Substitutions in a minibinder against an OmpH family protein

The target is an OmpH family outer membrane protein from Geobacteraceae.

Target sequence: MKKTLVSGILAALLATGAAHAAPVEKIGTVDLQRAVSESKEGAAARADLLKQTELLNAELKVLLAEAEKLRTELDKGSDTMSADERAEKSRLLQKKGRDFQNRQREAQEELKQIESDHLKKLVAKLGVILAKIGEEEKFSVILDKNTGVFYAGGQTDVTPTLVKKADKEYQKH

Starting minibinder sequence: MGLFEKMDEVLEMYDKKLAAAQARVAEAKNSPDATDEDVKAAELAMNKVIVDHIGAWVKLEDLLEENSSFDSAFKHL

Structure prediction before any mutation:
């Protein structure tokens, strides 16, 4: 009787101690760069950048045709072309080269700005969606894999969920 | 390689080629032994570089389709 009572108390103490488990933090990880690249909005932003490049190239194709015409005239060196006429056409071609260089630098800056604006806008939208994922799925924190994370187990990865939700929101428009 | 790195590479290459061609024209014009044909040949070579530069830019659409990404812009976030 007394030994059985002692055994019962010991089992109750062990059961009480085992029942008090520490809280488990739910940690998520995301590859934000991959989410941008794989999202439909990311693909649409890349398509817009290509379209802007095509529009700029259409502008420059006129300059190319004019430059080719001048070069062909200079290369053939017509028997009727005076030294003064050759010098003037060469000056015009050099001017087209300078004008092209200036426009080209402007165009590159414009394309860089378009790319940056698309990326900033998309990353901000992904941040809002990540906050919703964190709340709904009870994450304590979601870390970007690209910011000093040396290891993340595959079960922590919310990137596919983020892309799916981002694509669903994008298609409502 | 990112899109704008490709663009910079093409531009730098043709900037160097144009500077070299301009120097050759200047050398031909300043040479006491240069003929009009020597100056004309140097000018024709420079004119080809100018047209090739413009033509290379117009063809960047193919490079964009092969190499476009947000990688460079991501580094600056």

All structures and outcomes here are computed rather than measured, with each effect judged by comparing predicted interfaces.

The first mutant combines D8H and L64V. Binder Asp8, in helix 1, hydrogen bonds to target Gln108, while Leu64, in helix 2, rests against target Leu50 and Thr53. If you make both substitutions, predicted binding stays about where it was. His8 only grazes Gln108, and Val64 keeps both of the leucine's partners. The hydrogen bond seems dispensable and the smaller hydrophobic side chain adequate, but neither substitution is kept.

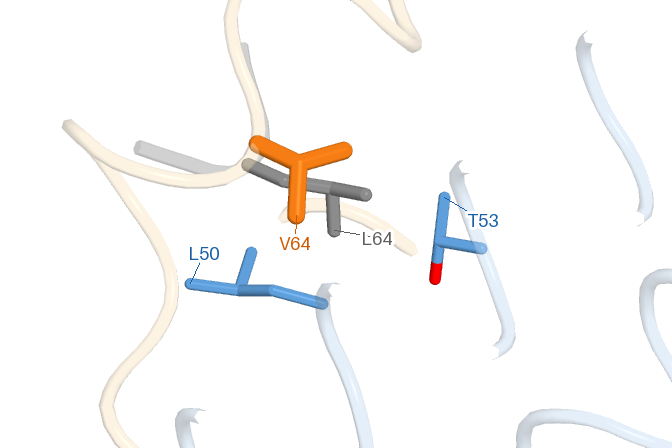
L64V beside target Leu50 and Thr53, with the old side chain in gray, the new one in orange and target residues in blue. These views use one predicted model apiece and draw its polar contacts as dashes; the text goes by what most predictions agree on, which may be fewer bonds.

F4Y adds a hydroxyl to binder Phe4, a helix 1 residue lying against target Gln108, Leu111, Lys112 and Glu115. The modelled binder comes out about as sticky as before. Tyr4 hydrogen bonds to the backbone of Leu111 and Lys112 but gives up the Glu115 contact. The new bonds may only repay the cost of taking the hydroxyl out of water. The starting design stands.

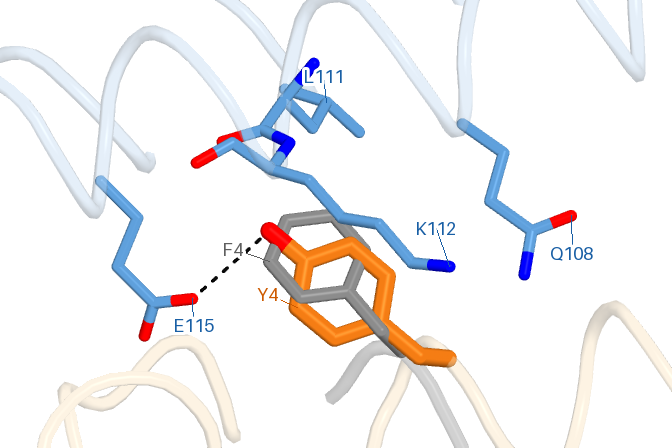
F4Y with target Gln108, Leu111, Lys112 and Glu115.

E61F replaces binder Glu61, which sits in helix 2 against another negative side chain, target Glu54. With this substitution, the predicted verdict is a large improvement. Phe61 lies across target Thr53, Leu56, Asn57 and Leu60. Nearby, binder Asp62 gains a hydrogen bond to target Asn57 and binder Ile54 reaches target Leu63, although the binder's Phe4 and Phe70 lose some packing. The ring probably helps twice, by removing a charge repulsion and by covering a leucine patch on the target helix. This mutant becomes the best design so far.

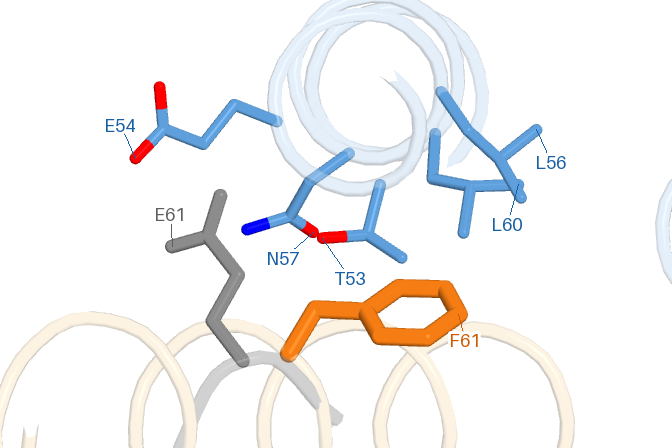
E61F with target Thr53, Glu54, Leu56, Asn57 and Leu60.

L3Q and F4I come together at the start of helix 1, where binder Leu3 brushes target Thr53 and Phe4 now leans on target Leu111, Lys112 and Glu115. Swapped into the best design so far, the pair impairs predicted binding. Neither new residue holds a lasting contact, and binder Met7 and Asp8 both let go of target Gln108. Losing the aromatic ring may loosen this end of the helix, but the two substitutions cannot be separated. Both are dropped.

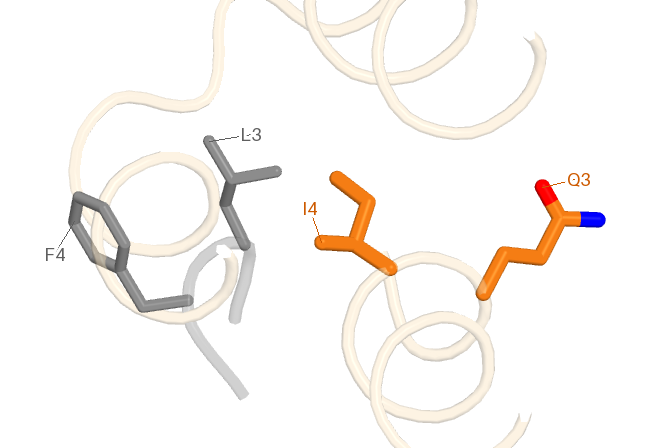
L3Q and F4I, with the old binder laid onto the new pose and no target residue near enough to draw.

F4Y is next tried alongside Phe61, with binder Phe4 again starting against target Leu111, Lys112 and Glu115. Make the substitution here and computed binding hardly moves. The tyrosine keeps all three partners and hydrogen bonds to Glu115 and the Leu111 backbone. Either aromatic ring apparently serves, so Phe4 stays.

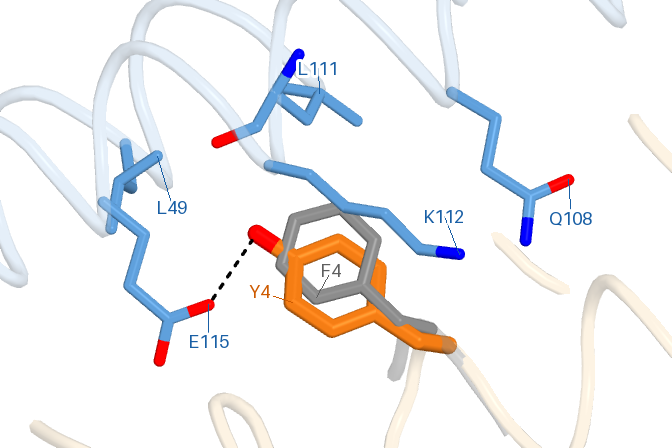
F4Y with target Leu49, Gln108, Leu111, Lys112 and Glu115.

I54E changes binder Ile54, which sits in helix 2 among target Leu63, Leu64 and Phe100. It renders the binder less sticky in the prediction. Glu54 touches only Phe100, and binder His53 loses its packing against that ring. The likely trouble is a carboxylate shedding water to enter a greasy site. Helix 1 picks up contacts, evidently without making up the loss, and Ile54 is retained.

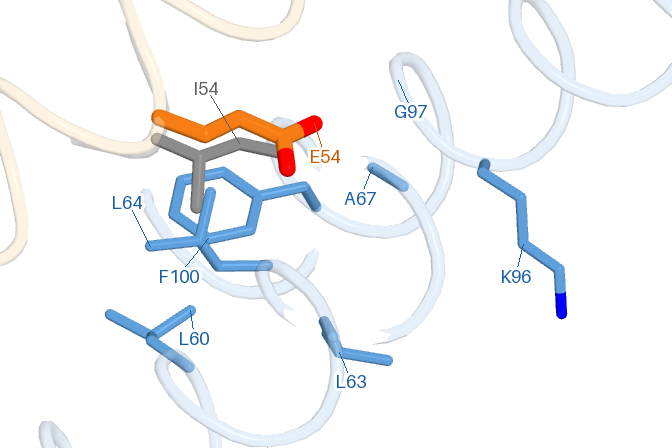
I54E among target residues including Leu60, Leu63, Leu64 and Phe100.

L11N and S72H alter two residues at the margin of the interface: binder Leu11, in helix 1, just reaches target Gln108, and Ser72, in the C-terminal loop, skims target Glu115. When both are introduced, the prediction is an improvement. Asn11 hydrogen bonds to target Gln104, while His72 has no settled partner. Binder His53 also gains a hydrogen bond to target Gln101, and binder Trp57 meets target Gln108, which loses its bond to binder Asp8. An amide plausibly suits this glutamine-rich stretch, though neither substitution is tested alone. Both join E61F in the best design so far.

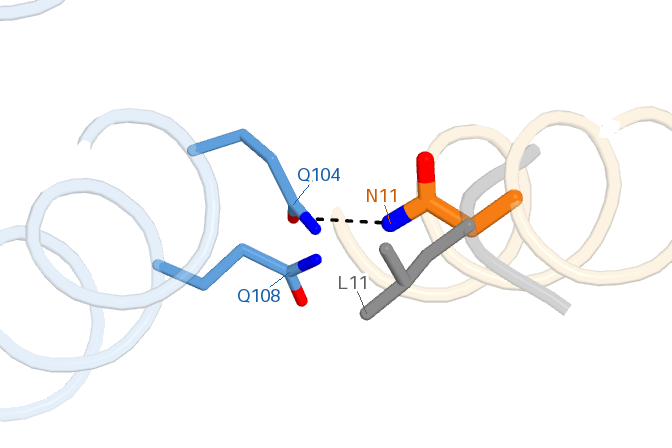
L11N with target Gln104 and Gln108.

I54E is now made in this updated binder, where Ile54 still contacts target Leu63, Leu64 and Phe100. The swap sharply impairs predicted binding. Glu54 stays against Leu64 and Phe100 but loses Leu63, and the bond from binder His53 to target Gln101 disappears. Touching a hydrophobic patch is presumably of little use when it means burying a charge. The mutant is set aside.

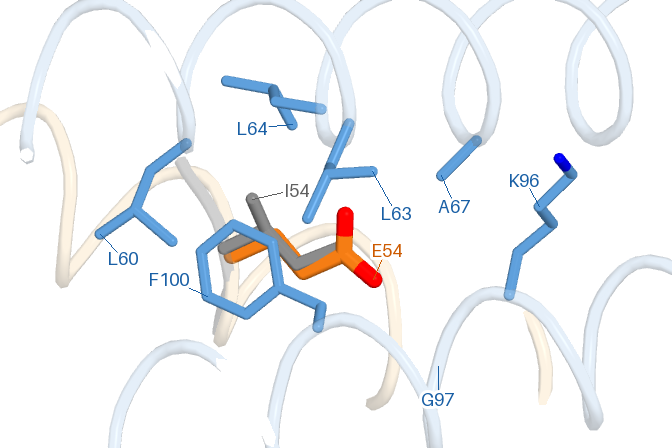
I54E with nearby target residues including Leu63, Leu64, Ala67 and Phe100.

Another mutant pairs L44R with I54E. Binder Leu44, earlier in helix 2, lies against target Leu74 and Asp75, and Ile54 against target Leu63, Leu64 and Phe100. If you make both, predicted binding goes down a long way. Arg44 forms a salt bridge with Asp75, but Glu54 loses Leu63, and binder Trp57 comes away from target Leu60 and Gln108. Since I54E alone gives a large loss, it is the probable cause. Neither is carried forward.

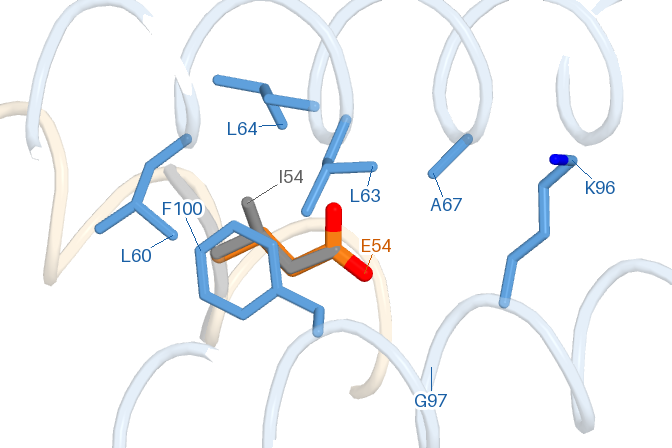
I54E in the mutant that also carries L44R, with target residues including Leu60, Leu63, Leu64 and Phe100.

I54E is also combined with S68V. Binder Ile54 starts in the same hydrophobic patch, while Ser68, in the loop, has no stable contact with the target. Together they leave the modelled binder far less sticky. Val68 finds target Leu49 and Leu50, but Glu54 holds only target Phe100. Extra packing in the loop apparently cannot offset a charge in the middle of the interface, and both are discarded.

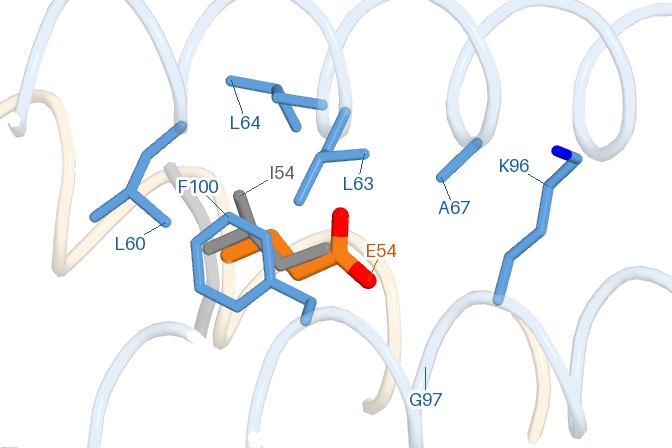
I54E in the mutant that also carries S68V, with target residues including Leu63, Leu64 and Phe100.

K40Q and I54V follow. Binder Lys40, in helix 2, lies against the similarly positive target Arg86, and Ile54 against target Leu63, Leu64 and Phe100. The computed verdict for the pair is essentially no change. Gln40 keeps the Arg86 contact without the like charge, and Val54 keeps Leu64 and Phe100. Valine loses Leu63 just as glutamate does, which suggests that glutamate's problem is its charge, although a gain at position 40 could mask a small cost here. The best design so far is unchanged.

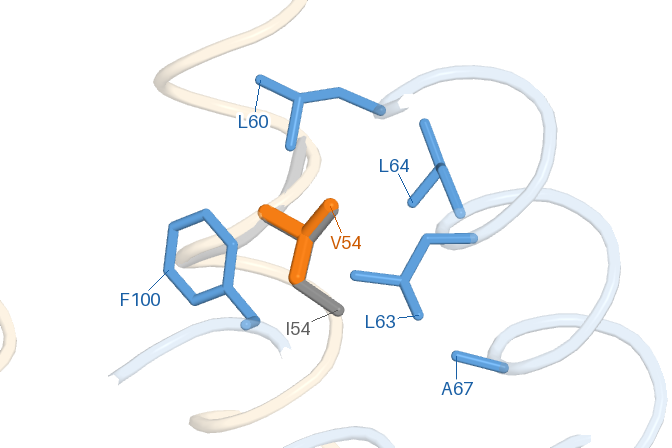
I54V with target Leu60, Leu63, Leu64, Ala67 and Phe100.

I54E and G55E change neighbours in helix 2, binder Ile54 in its leucine and phenylalanine patch and Gly55 at the edge of target Leu64. Swapped in together, they greatly weaken predicted binding. Glu54 retains only target Phe100, while Glu55 lies on Leu64, close to the negative target Glu68. Salt bridges appear from binder Lys40 and Glu43 to target Asp79 and Arg86, respectively, but the charge at position 54 probably dominates again. Neither substitution is kept.

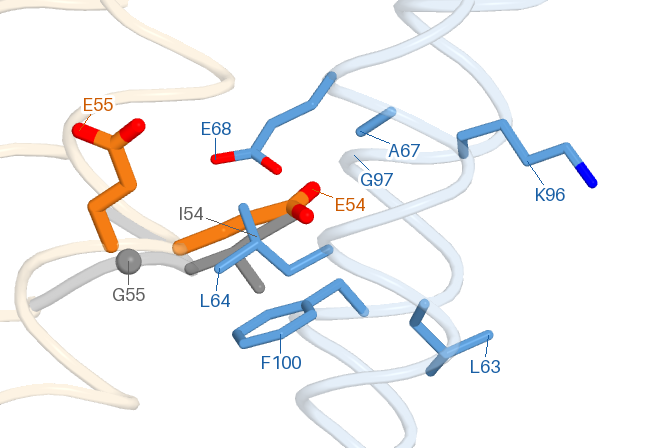
I54E and G55E with target residues including Leu63, Leu64, Glu68 and Phe100.

G55E alone gives a side chain to binder Gly55, which scarcely reaches target Leu64. Make this substitution and expected binding stays put. Glu55 again rests on Leu64 near target Glu68, so added packing and repulsion may roughly cancel. This points to I54E as the source of the preceding loss. Gly55 remains.

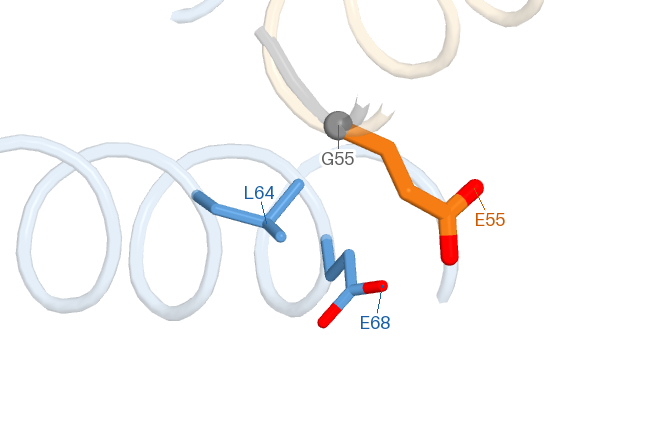
G55E with target Leu64 and Glu68.

L44R by itself replaces the binder leucine that contacts target Leu74 and Asp75. In the prediction, the binder is neither noticeably more nor less sticky. Arg44 makes its salt bridge to Asp75 but leaves Leu74, which looks like an even trade of hydrophobic contact for an ion pair. Leu44 is retained.

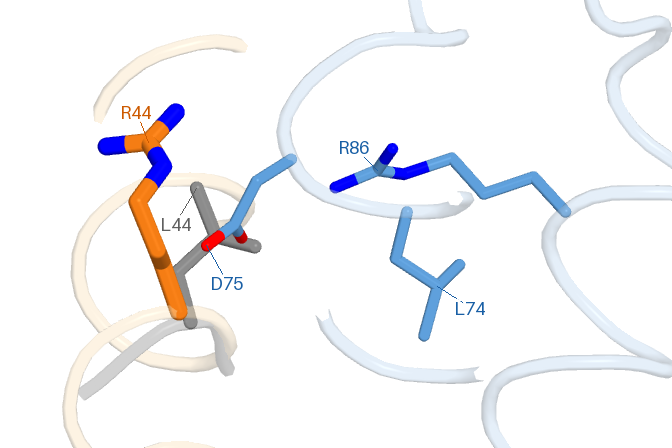
L44R with target Leu74, Asp75 and Arg86.

K75E reverses the charge of binder Lys75, a loop residue linked to target Gln33 by a backbone hydrogen bond. Once it is introduced, the predicted result is little change. Glu75 and its binder neighbour His76 form backbone hydrogen bonds with target Glu115 instead. The loop seems able to settle in more than one way, with little reliance on this side chain. Lys75 stays.

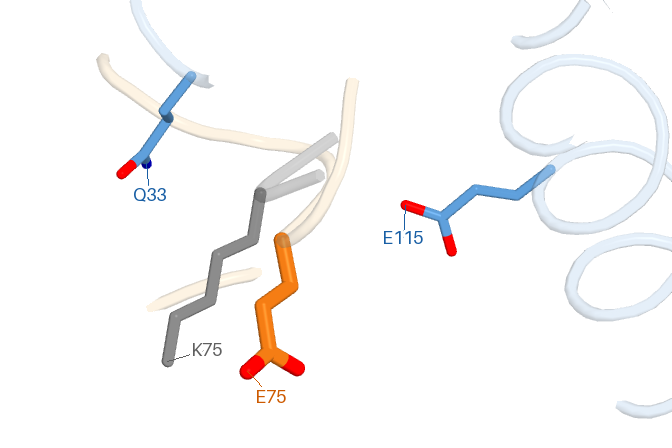
K75E with target Gln33 and Glu115.

I50Q puts an amide in place of binder Ile50, which rests on target Gln94 from helix 2. Swapped into the best design so far, it does not appreciably alter modelled binding. Gln50 and binder Asn47 both hydrogen bond to Gln94, while binder Met46 loses contact with it. Polar bonds appear to replace packing of similar worth, and the substitution is not adopted.

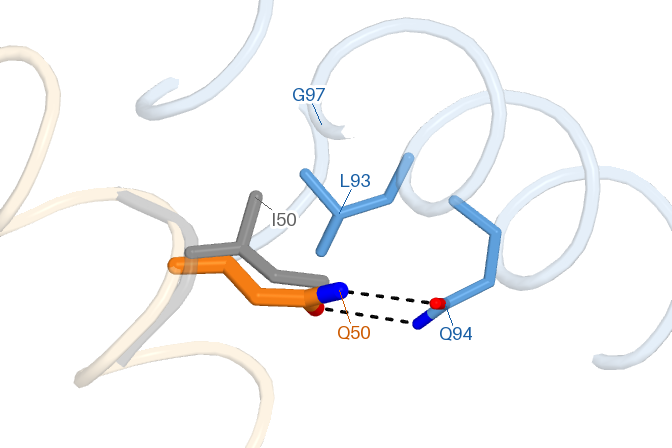
I50Q with target Leu93, Gln94 and Gly97.

N47L replaces binder Asn47, a helix 2 residue touching target Leu93. If you make it, predicted binding holds about level. Leu47 spreads over target Ser90, Leu93 and Gln94, and binder Val51 also reaches Leu93. The contacts do not explain why this broader packing brings no gain. Asn47 is kept.

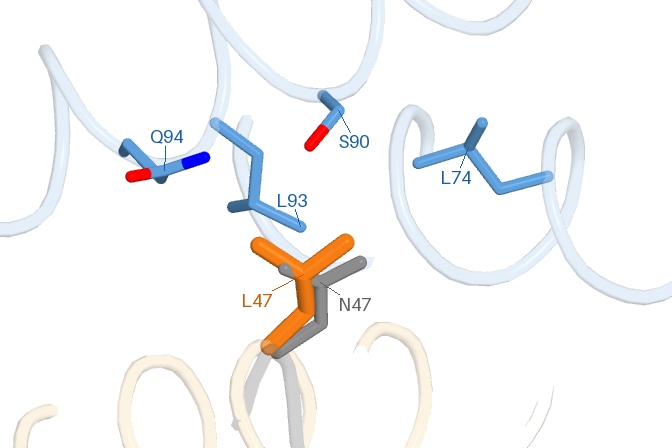
N47L with target Leu74, Ser90, Leu93 and Gln94.

The best design overall carries L11N, E61F and S72H. It is predicted to bind far better than the start, and its interface is modelled with confidence.

Final sequence: MGLFEKMDEVNEMYDKKLAAAQARVAEAKNSPDATDEDVKAAELAMNKVIVDHIGAWVKLFDLLEENSSFDHAFKHL

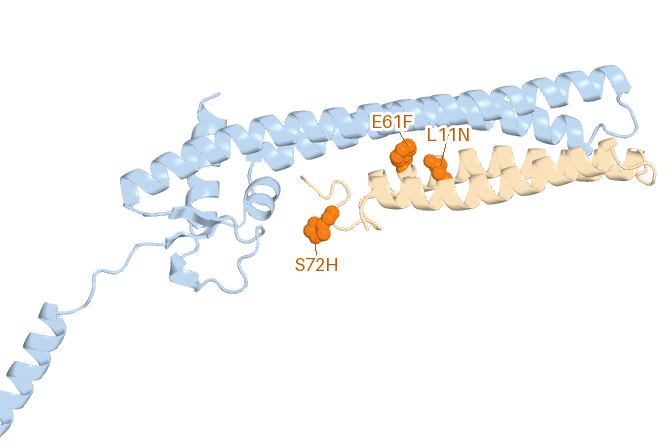
The whole final complex, with the target in pale blue, the binder in pale orange and the side chains changed by L11N, E61F and S72H as orange spheres.

The predictions favor a binder that lays a hydrophobic face of helix 2 along target Leu56, Leu60, Leu63, Leu64 and Phe100, using binder Ile54, Trp57, Val58 and Phe61. Position 61 does much better with phenylalanine than with a glutamate beside target Glu54. Position 54 wants an aliphatic side chain, isoleucine or apparently valine, and every mutant with glutamate there fares worse. The case for Trp57 and Val58 rests on their contacts alone.

On helix 1, the predictions favor keeping an aromatic ring at position 4 against target Leu111 and Lys112, though its removal is tested only together with L3Q. They also favor Asn11 facing target Gln104, with the credit shared with S72H. Binder positions 40, 44, 47, 50, 55 and 75 tolerate the substitutions tried, but an added salt bridge, hydrogen bond or packing contact there brings no clear predicted gain. The main things to avoid are a negative charge in the target's hydrophobic patch and an acidic side chain facing target Glu54.